# Designing an antibody Fv against B174

The target was the bacterial protein B174: MPVGGKWVKVASADELSNCQVMGVEAMGIPVALYSVDGEVFATADMCSHGKARLSDGYLDELEIECPLHQGTFDIRTGAPVKAPCVVPVQSFPARIENSEVLVFIDE

The starting Fv, with heavy (HC) and light (LC) chains each numbered sequentially: VH: EVQLVQSGAEVKKPGESLRISCKGSGYIFDYDYTEWVRQMPGKGLEWMGDIYAYFSFTNYSPSFQGHVTISADKSISTAYLQWSSLKASDTAMYYCARENFFLHFSLAYWGQGTLVTVSS VL: DIVMTQTPLSLPVTPGEPASISCKSSQSLLLGHHGRNLLTWYLQKPGQSPQLLIYWAKYRFSGVPDRFSGSGSGTDFTLKISRVEAEDVGVYYCQNIFGIIHTFGQGTKLEIK

Computed backbone of the complex, before any changes:
Amino acid sequence: MPVGGKWVKVASADELSNCQVMGVEAMGIPVALYSVDGEVFATADMCSHGKARLSDGYLDELEIECPLHQGTFDIRTGAPVKAPCVVPVQSFPARIENSEVLVFIDE
Amino acid sequence: EVQLVQSGAEVKKPGESLRISCKGSGYIFDYDYTEWVRQMPGKGLEWMGDIYAYFSFTNYSPSFQGHVTISADKSISTAYLQWSSLKASDTAMYYCARENFFLHFSLAYWGQGTLVTVSS
Amino acid sequence: DIVMTQTPLSLPVTPGEPASISCKSSQSLLLGHHGRNLLTWYLQKPGQSPQLLIYWAKYRFSGVPDRFSGSGSGTDFTLKISRVEAEDVGVYYCQNIFGIIHTFGQGTKLEIK
């Protein structure tokens, strides 16, 4: 766990569960949220391989497909999975607490 | 409030170098693109290119690729547009702009413009 | 590159009358499963920087009067002003925001007759 950051409330758990993928802002940082089987995950929303938002992409199991390139990232780690993606996106710790989605932002 | 403040007007001669700047405030500069737009006298808007400062990732319109360099200095929240050798045809107003996060790539915030005049 | 074509390029209007501006793209701007059209409209008033009017083809940006409306989908888009006022004078631009290269239309200069 990063030190010197804070957990930020960014969405309701019900809203995310209904839409599965959504973009939010956490302390001024664009973040994509994902819901899979009752678990939540978070990455940076800007694709590292093009001018596109991952929150506009397609979620398939634990991979988010960039809407521009069909490349994918692992939503747990931000690691690239399918070409043309080779540069990771930042991942953020995320959890549900009291029906709210929280994302950890390092200060 | 979000602001983009550009460097002042420039009068230059052909062949000279120039770097103009765009300083952002009221947001986290690193985590979105800064866009550059040219407007030649009496003409329309032309998208030139952009930079995502966190990765130093740049995109250029094909019309401007190789003719200008876009860069940024994250430590002072500033994007740059520069020429190594100006031409008279570079005479134009140059705007920087950025999107609103919730509007995805729609340019909600614009600098005041930097007029560049290149003449013999 | 996506080519954006605006018509007309010059639009003289009597105050109080409607105005309509067409913008056509060489490729569809519809973002597949989201149903969004990635098309933005701007107004540049004389001597000013451009200002955002309409995003995603049809939604008014904050503070834009409701006499402005956008419509269209895919490749054909329209900006309408229901009753033109003197403050509406300027050049209107559409912009494709699909993909990486975000091209502008040529502009439509709206003038009062």

All structures and outcomes here were predicted by a model, and none was measured.

## CDR-H3 and the surrounding loops

Trial 1 combined HC F101W, LC H33V and LC H34T, and predicted binding was reduced. HC F101 had packed against target E25 and P30, while both histidines hydrogen-bonded to the target D56 backbone. The variant could not be placed reliably, leaving its contacts unknown.

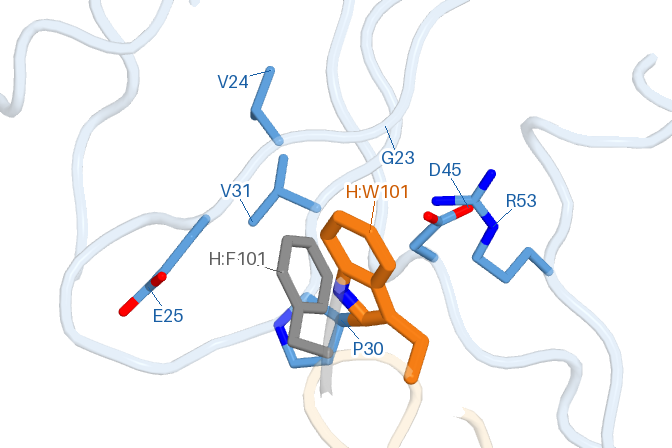
HC F101W near target E25, P30 and R53, with the old side chain gray, the new one orange and the target blue. Each close-up shows one of several predicted models, with close polar atoms joined by dashes; a bond that most other predictions lack is treated as absent in the text.

In trial 2, HC F101E with HC F105Q was predicted to impair binding severely. HC F105 had rested on target M46, K51 and A52. No dependable pose emerged, but replacing two rings with polar groups plausibly sacrificed hydrophobic packing.

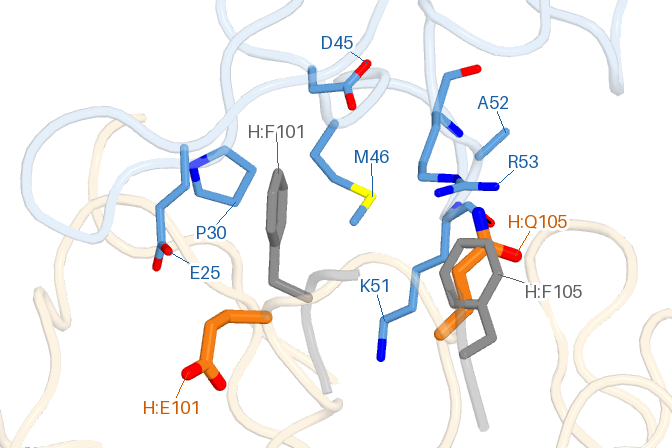
HC F101E and F105Q near target E25, P30, M46 and K51.

Trial 3 tried HC Y31V, F55W and F105T, and predicted binding fell sharply. The original rings had covered target I29, S48 and the M46 patch, respectively. With three shapes changed and the docking uncertain, no single cause stood out.

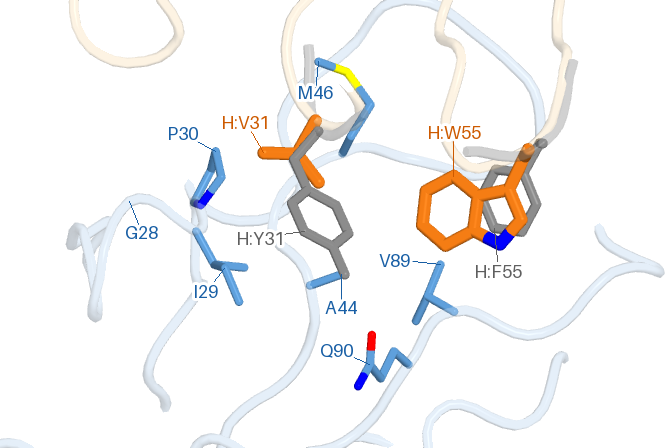
HC F55W and Y31V, overlaid on the earlier pose, near target I29, M46 and Q90.

HC F55I and F105E, in trial 4, reduced predicted binding. Glutamate might seem a partner for target K51, but it probably replaced the ring's packing poorly. The model did not settle on a pose.

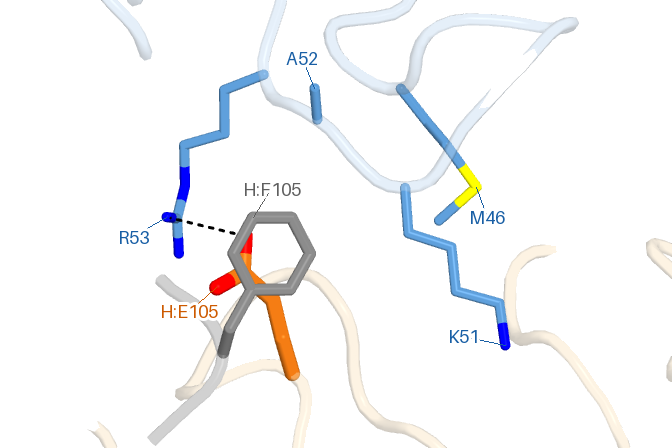
HC F105E near target M46, K51 and A52.

## Around target K51, R53 and D56

Trial 5 made LC H33N, R36K and K58S, leaving predicted binding essentially unchanged. LC N33 lost the hydrogen bond to target D56 and only grazed Y58. LC K36 kept the D56 salt bridge but sat near the like-charged target R53, while LC position 58 stayed out of contact. New packing of HC F101 on target D45 and R53 may have compensated.

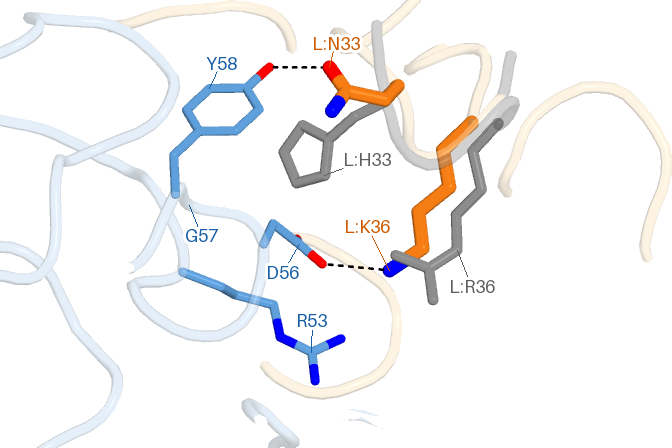
LC H33N and R36K near target R53, D56 and Y58.

With HC D50R, F101I and H104F in trial 6, predicted binding was greatly reduced. HC D50 had formed a salt bridge with target K51, and HC H104 a hydrogen bond with R53. The pose was unreliable, but arginine would be expected to repel the lysine, and phenylalanine's ring cannot make that hydrogen bond.

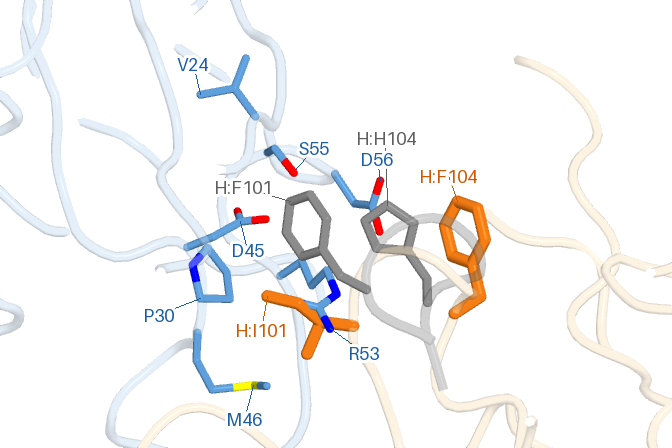
HC F101I and H104F, overlaid on the earlier pose, near target P30, R53 and D56.

## The patches at target G28 and M46

Trial 7 paired HC I28T with F105Y and was predicted to impair binding. HC I28 had lain against target G28. Both substitutions put hydroxyls at packing positions, a possible penalty, though the new contacts could not be established.

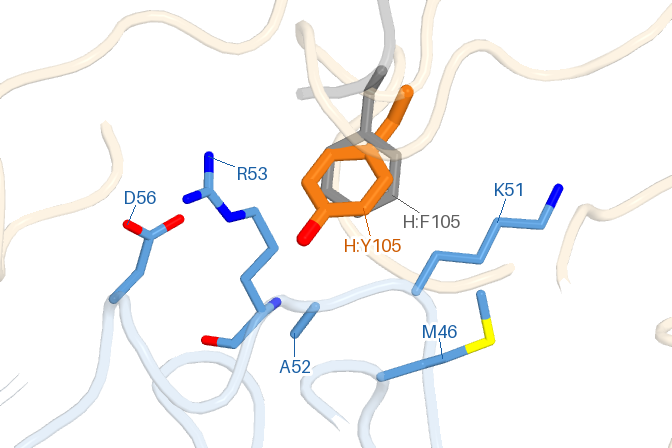
HC F105Y near target M46, K51 and R53.

Predicted binding was also reduced by HC Y52H, F101M and F102M in trial 8. HC Y52 had packed on target M46, whereas HC F102 only brushed E25. A smaller, more polar histidine may cover methionine less well, but no trustworthy pose was available to check.

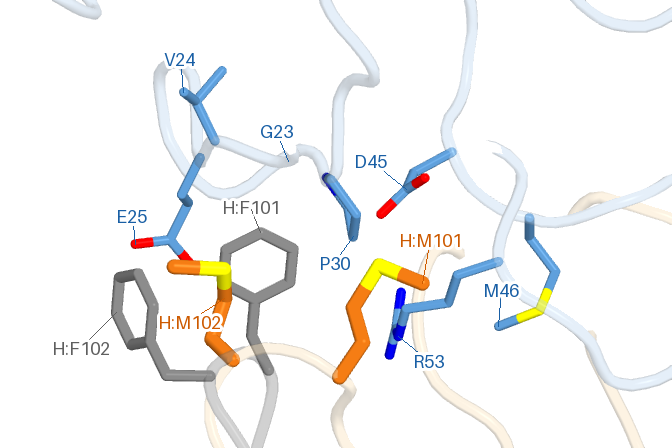
HC F101M and F102M, overlaid on the earlier pose, near target E25, P30 and M46.

## Target K51 and its neighbours

Trial 9 introduced HC D50T, HC Y54E and LC G99S, with a large reduction in predicted binding and no clear docking. The latter two positions had hardly met the target, so losing the salt bridge from HC D50 to target K51 was the likeliest explanation.

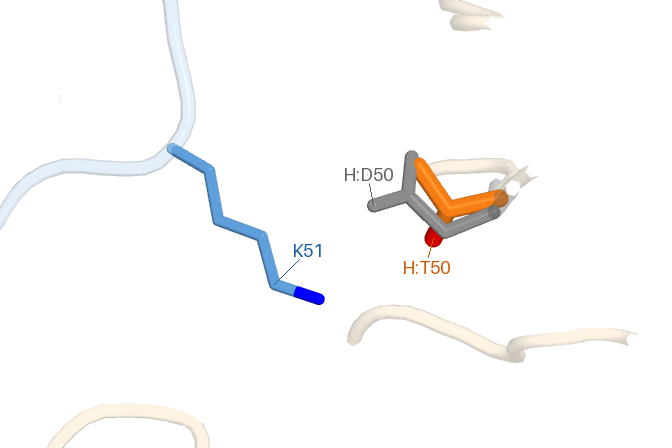
HC D50T near target K51.

In trial 10, HC I28L and LC I100F left predicted binding about the same. The leucine added target I29 to the G28 contact, and the phenylalanine turned marginal contacts into packing on target H49, G50 and L68. However, HC E99 switched from target R53 to K51, and HC E35 lost its K51 salt bridge, perhaps cancelling the gains.

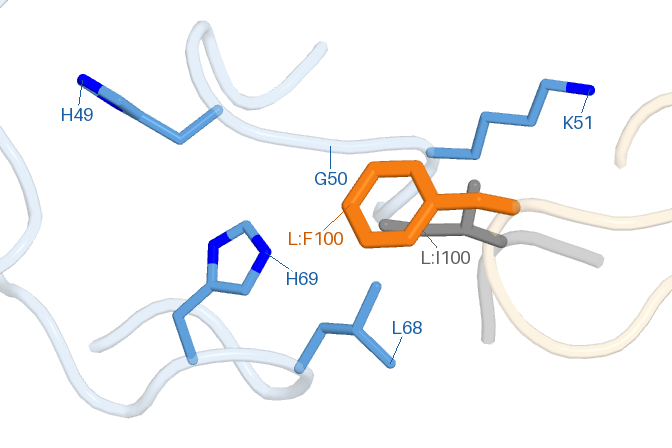
LC I100F near target H49, G50 and L68.

HC D50N, F101L and F105Y were predicted to impair binding heavily in trial 11. Asparagine resembles aspartate in shape but lacks the charge that paired with target K51. That may have mattered, although two packing residues also changed and the pose was unresolved.

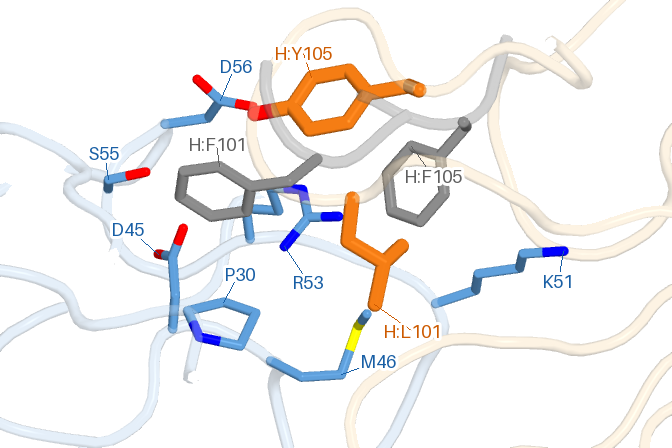
HC F105Y and F101L, overlaid on the earlier pose, near target P30, M46 and K51.

## CDR-H1 and its partners

Trial 12 tested HC Y31H, HC F105L and LC L31Q, and predicted binding was reduced. LC L31 had only skimmed target D56 and P67. The complex was uncertain, but the smaller heavy-chain residues may have covered target I29 and M46 less fully.

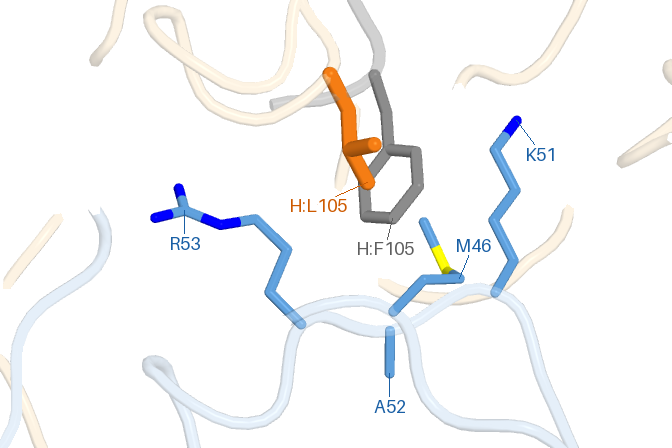
HC F105L near target M46, K51 and A52.

Trial 13, with HC Y31M, D50L and F102T, greatly reduced predicted binding and gave no credible placement. It removed the ring on target I29 and offered K51 a hydrocarbon in place of an acid, and either could have been costly.

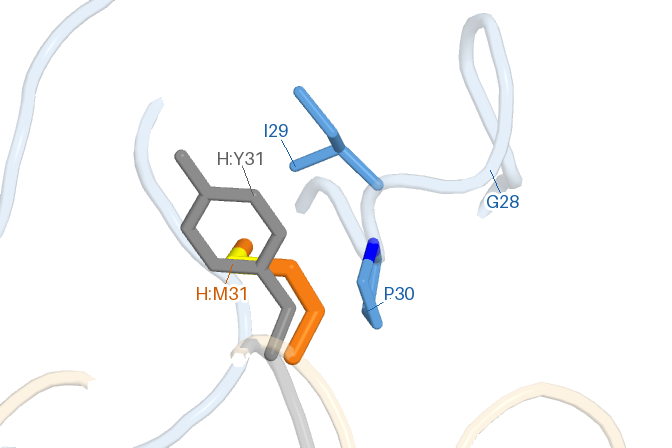
HC Y31M, overlaid on the earlier pose, near target G28, I29 and P30.

## CDR-H2 and the rim of the site

In trial 14, HC F55Y, HC F102L and LC H33N improved predicted binding. HC Y55 still packed on target S48, and HC L102 made no steady contact. LC N33 kept both the hydrogen bond to the target D56 backbone and the Y58 packing. These similar contacts did not explain the gain, but all three substitutions were carried forward as the running best.

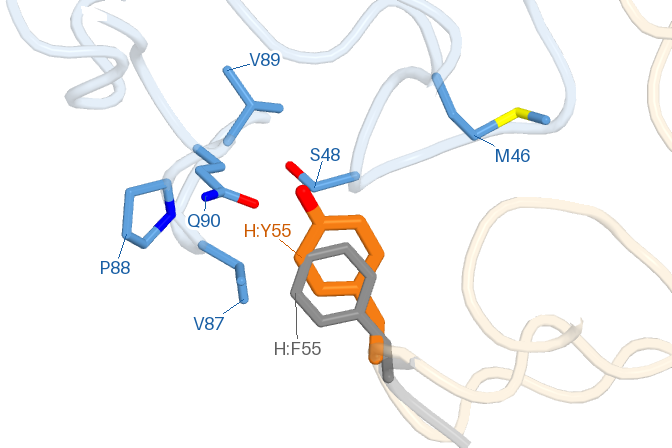
HC F55Y near target S48, V87 and P88.

Trial 15 added HC A53P and F101V, which were predicted to improve binding and joined the running best. Valine preserved the packing on target E25 and P30 and a backbone hydrogen bond to R53, so a ring was not required there. The proline made no steady contact but may have stiffened CDR-H2. Elsewhere, HC Y55 gained a hydrogen bond to the target P88 backbone, HC L102 reached V24, and LC I100 packed on K51.

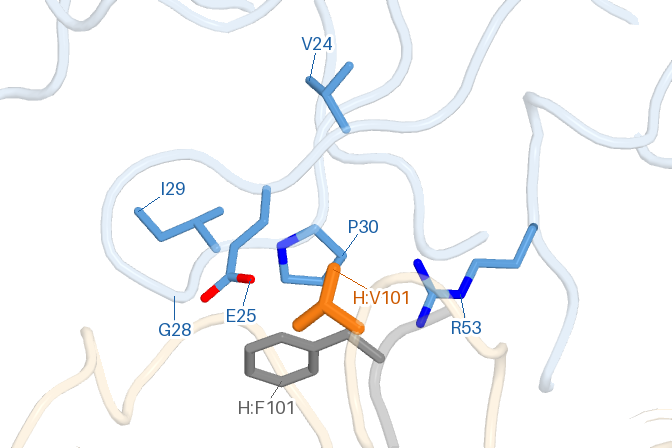
HC F101V near target E25, P30 and R53.

HC Y31N, HC Y55S and LC L31I, in trial 16, reduced predicted binding substantially. HC N31 merely grazed target I29, and HC S55 lost both the V87 packing and the P88 hydrogen bond. LC position 31 shifted from target D56 to P67. The short polar residues probably lacked the reach of the tyrosines.

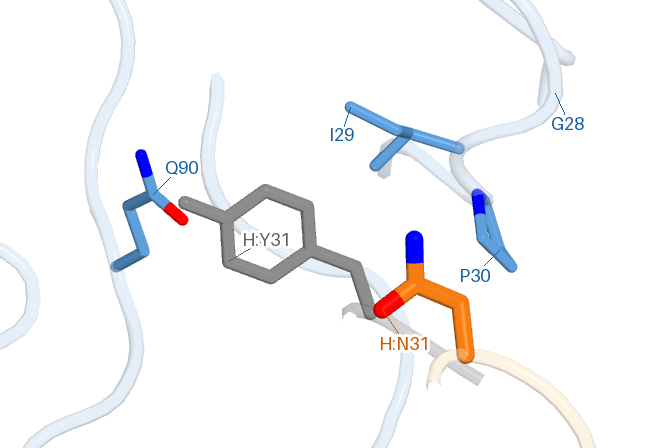
HC Y31N near target G28, I29 and P30.

## The G28 loop and the K51 to D56 stretch

Trial 17 brought HC I28P, HC F57K and LC I100D, and predicted binding was improved. Proline packed on target G28 as well as I29, while the lysine largely gave up the S48 contact. LC D100 exchanged packing on target K51 for a hydrogen bond to its backbone. HC H104 also gained a hydrogen bond to target R53, and LC G32 one to Y58. These bonds may have helped, and all three substitutions entered the running best.

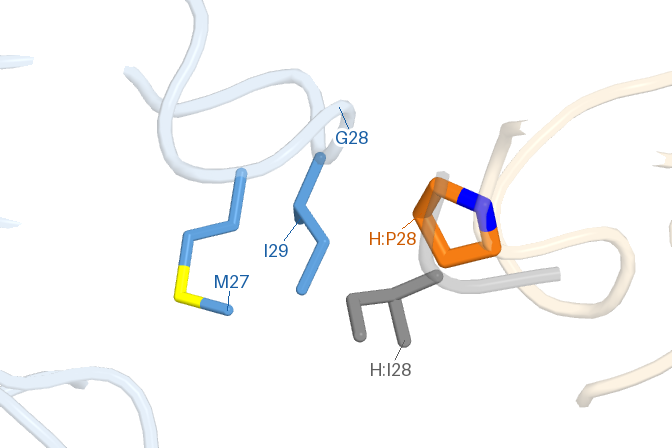
HC I28P near target M27, G28 and I29.

In trial 18, HC Y54F with H104N was predicted to impair binding. HC N104 retained the hydrogen bonds to target R53 and D56 and the R53 packing, and HC F54 only brushed Q90. HC Y55 lost its packing on target V87, but the contacts otherwise explained little.

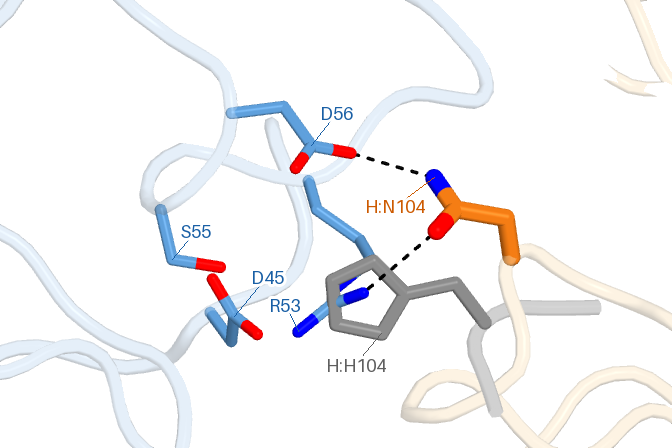
HC H104N near target R53, S55 and D56.

## What B174 wants from a binder

The best design came from trial 17, with predicted binding greatly improved over the start. It carried HC I28P, A53P, F55Y, F57K, F101V and F102L, plus LC H33N and I100D: VH: EVQLVQSGAEVKKPGESLRISCKGSGYPFDYDYTEWVRQMPGKGLEWMGDIYPYYSKTNYSPSFQGHVTISADKSISTAYLQWSSLKASDTAMYYCARENVLLHFSLAYWGQGTLVTVSS VL: DIVMTQTPLSLPVTPGEPASISCKSSQSLLLGNHGRNLLTWYLQKPGQSPQLLIYWAKYRFSGVPDRFSGSGSGTDFTLKISRVEAEDVGVYYCQNIFGDIHTFGQGTKLEIK

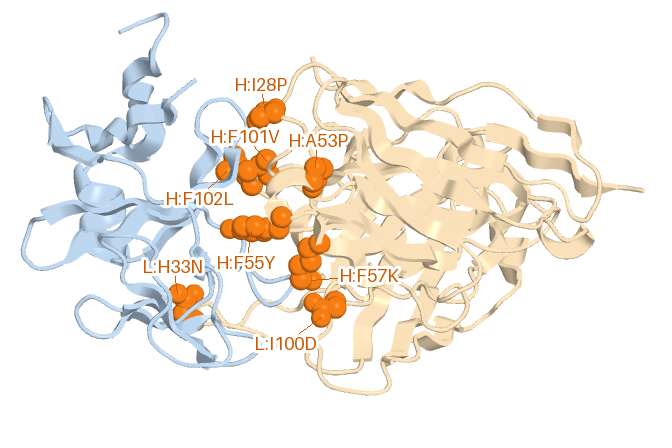
The final complex, with the target pale blue, the binder pale orange and side chains differing from the start as orange spheres.

The predictions favored acids facing the target's basic residues: HC E35 and D50 at K51, and HC E99 at R53. Target D56 paired with basic LC R36. Hydrogen bonds came from HC H104 to R53 and D56, from LC N33 to the S55 to G57 backbone, and from LC D100 to the K51 backbone.

Aromatic packing was favored around target M46, from HC Y33, Y52 and F105, and on I29, from HC Y31. HC Y55 supplied both a ring for target V87 and a hydroxyl for the P88 backbone. Compact hydrophobic residues sufficed at HC 28, 101 and 102.

The predictions argued most against removing the charge at HC D50, replacing HC F105 even with tyrosine, or giving up the tyrosine at HC 31. Since every trial combined substitutions, these preferences remain inferences from recurring patterns.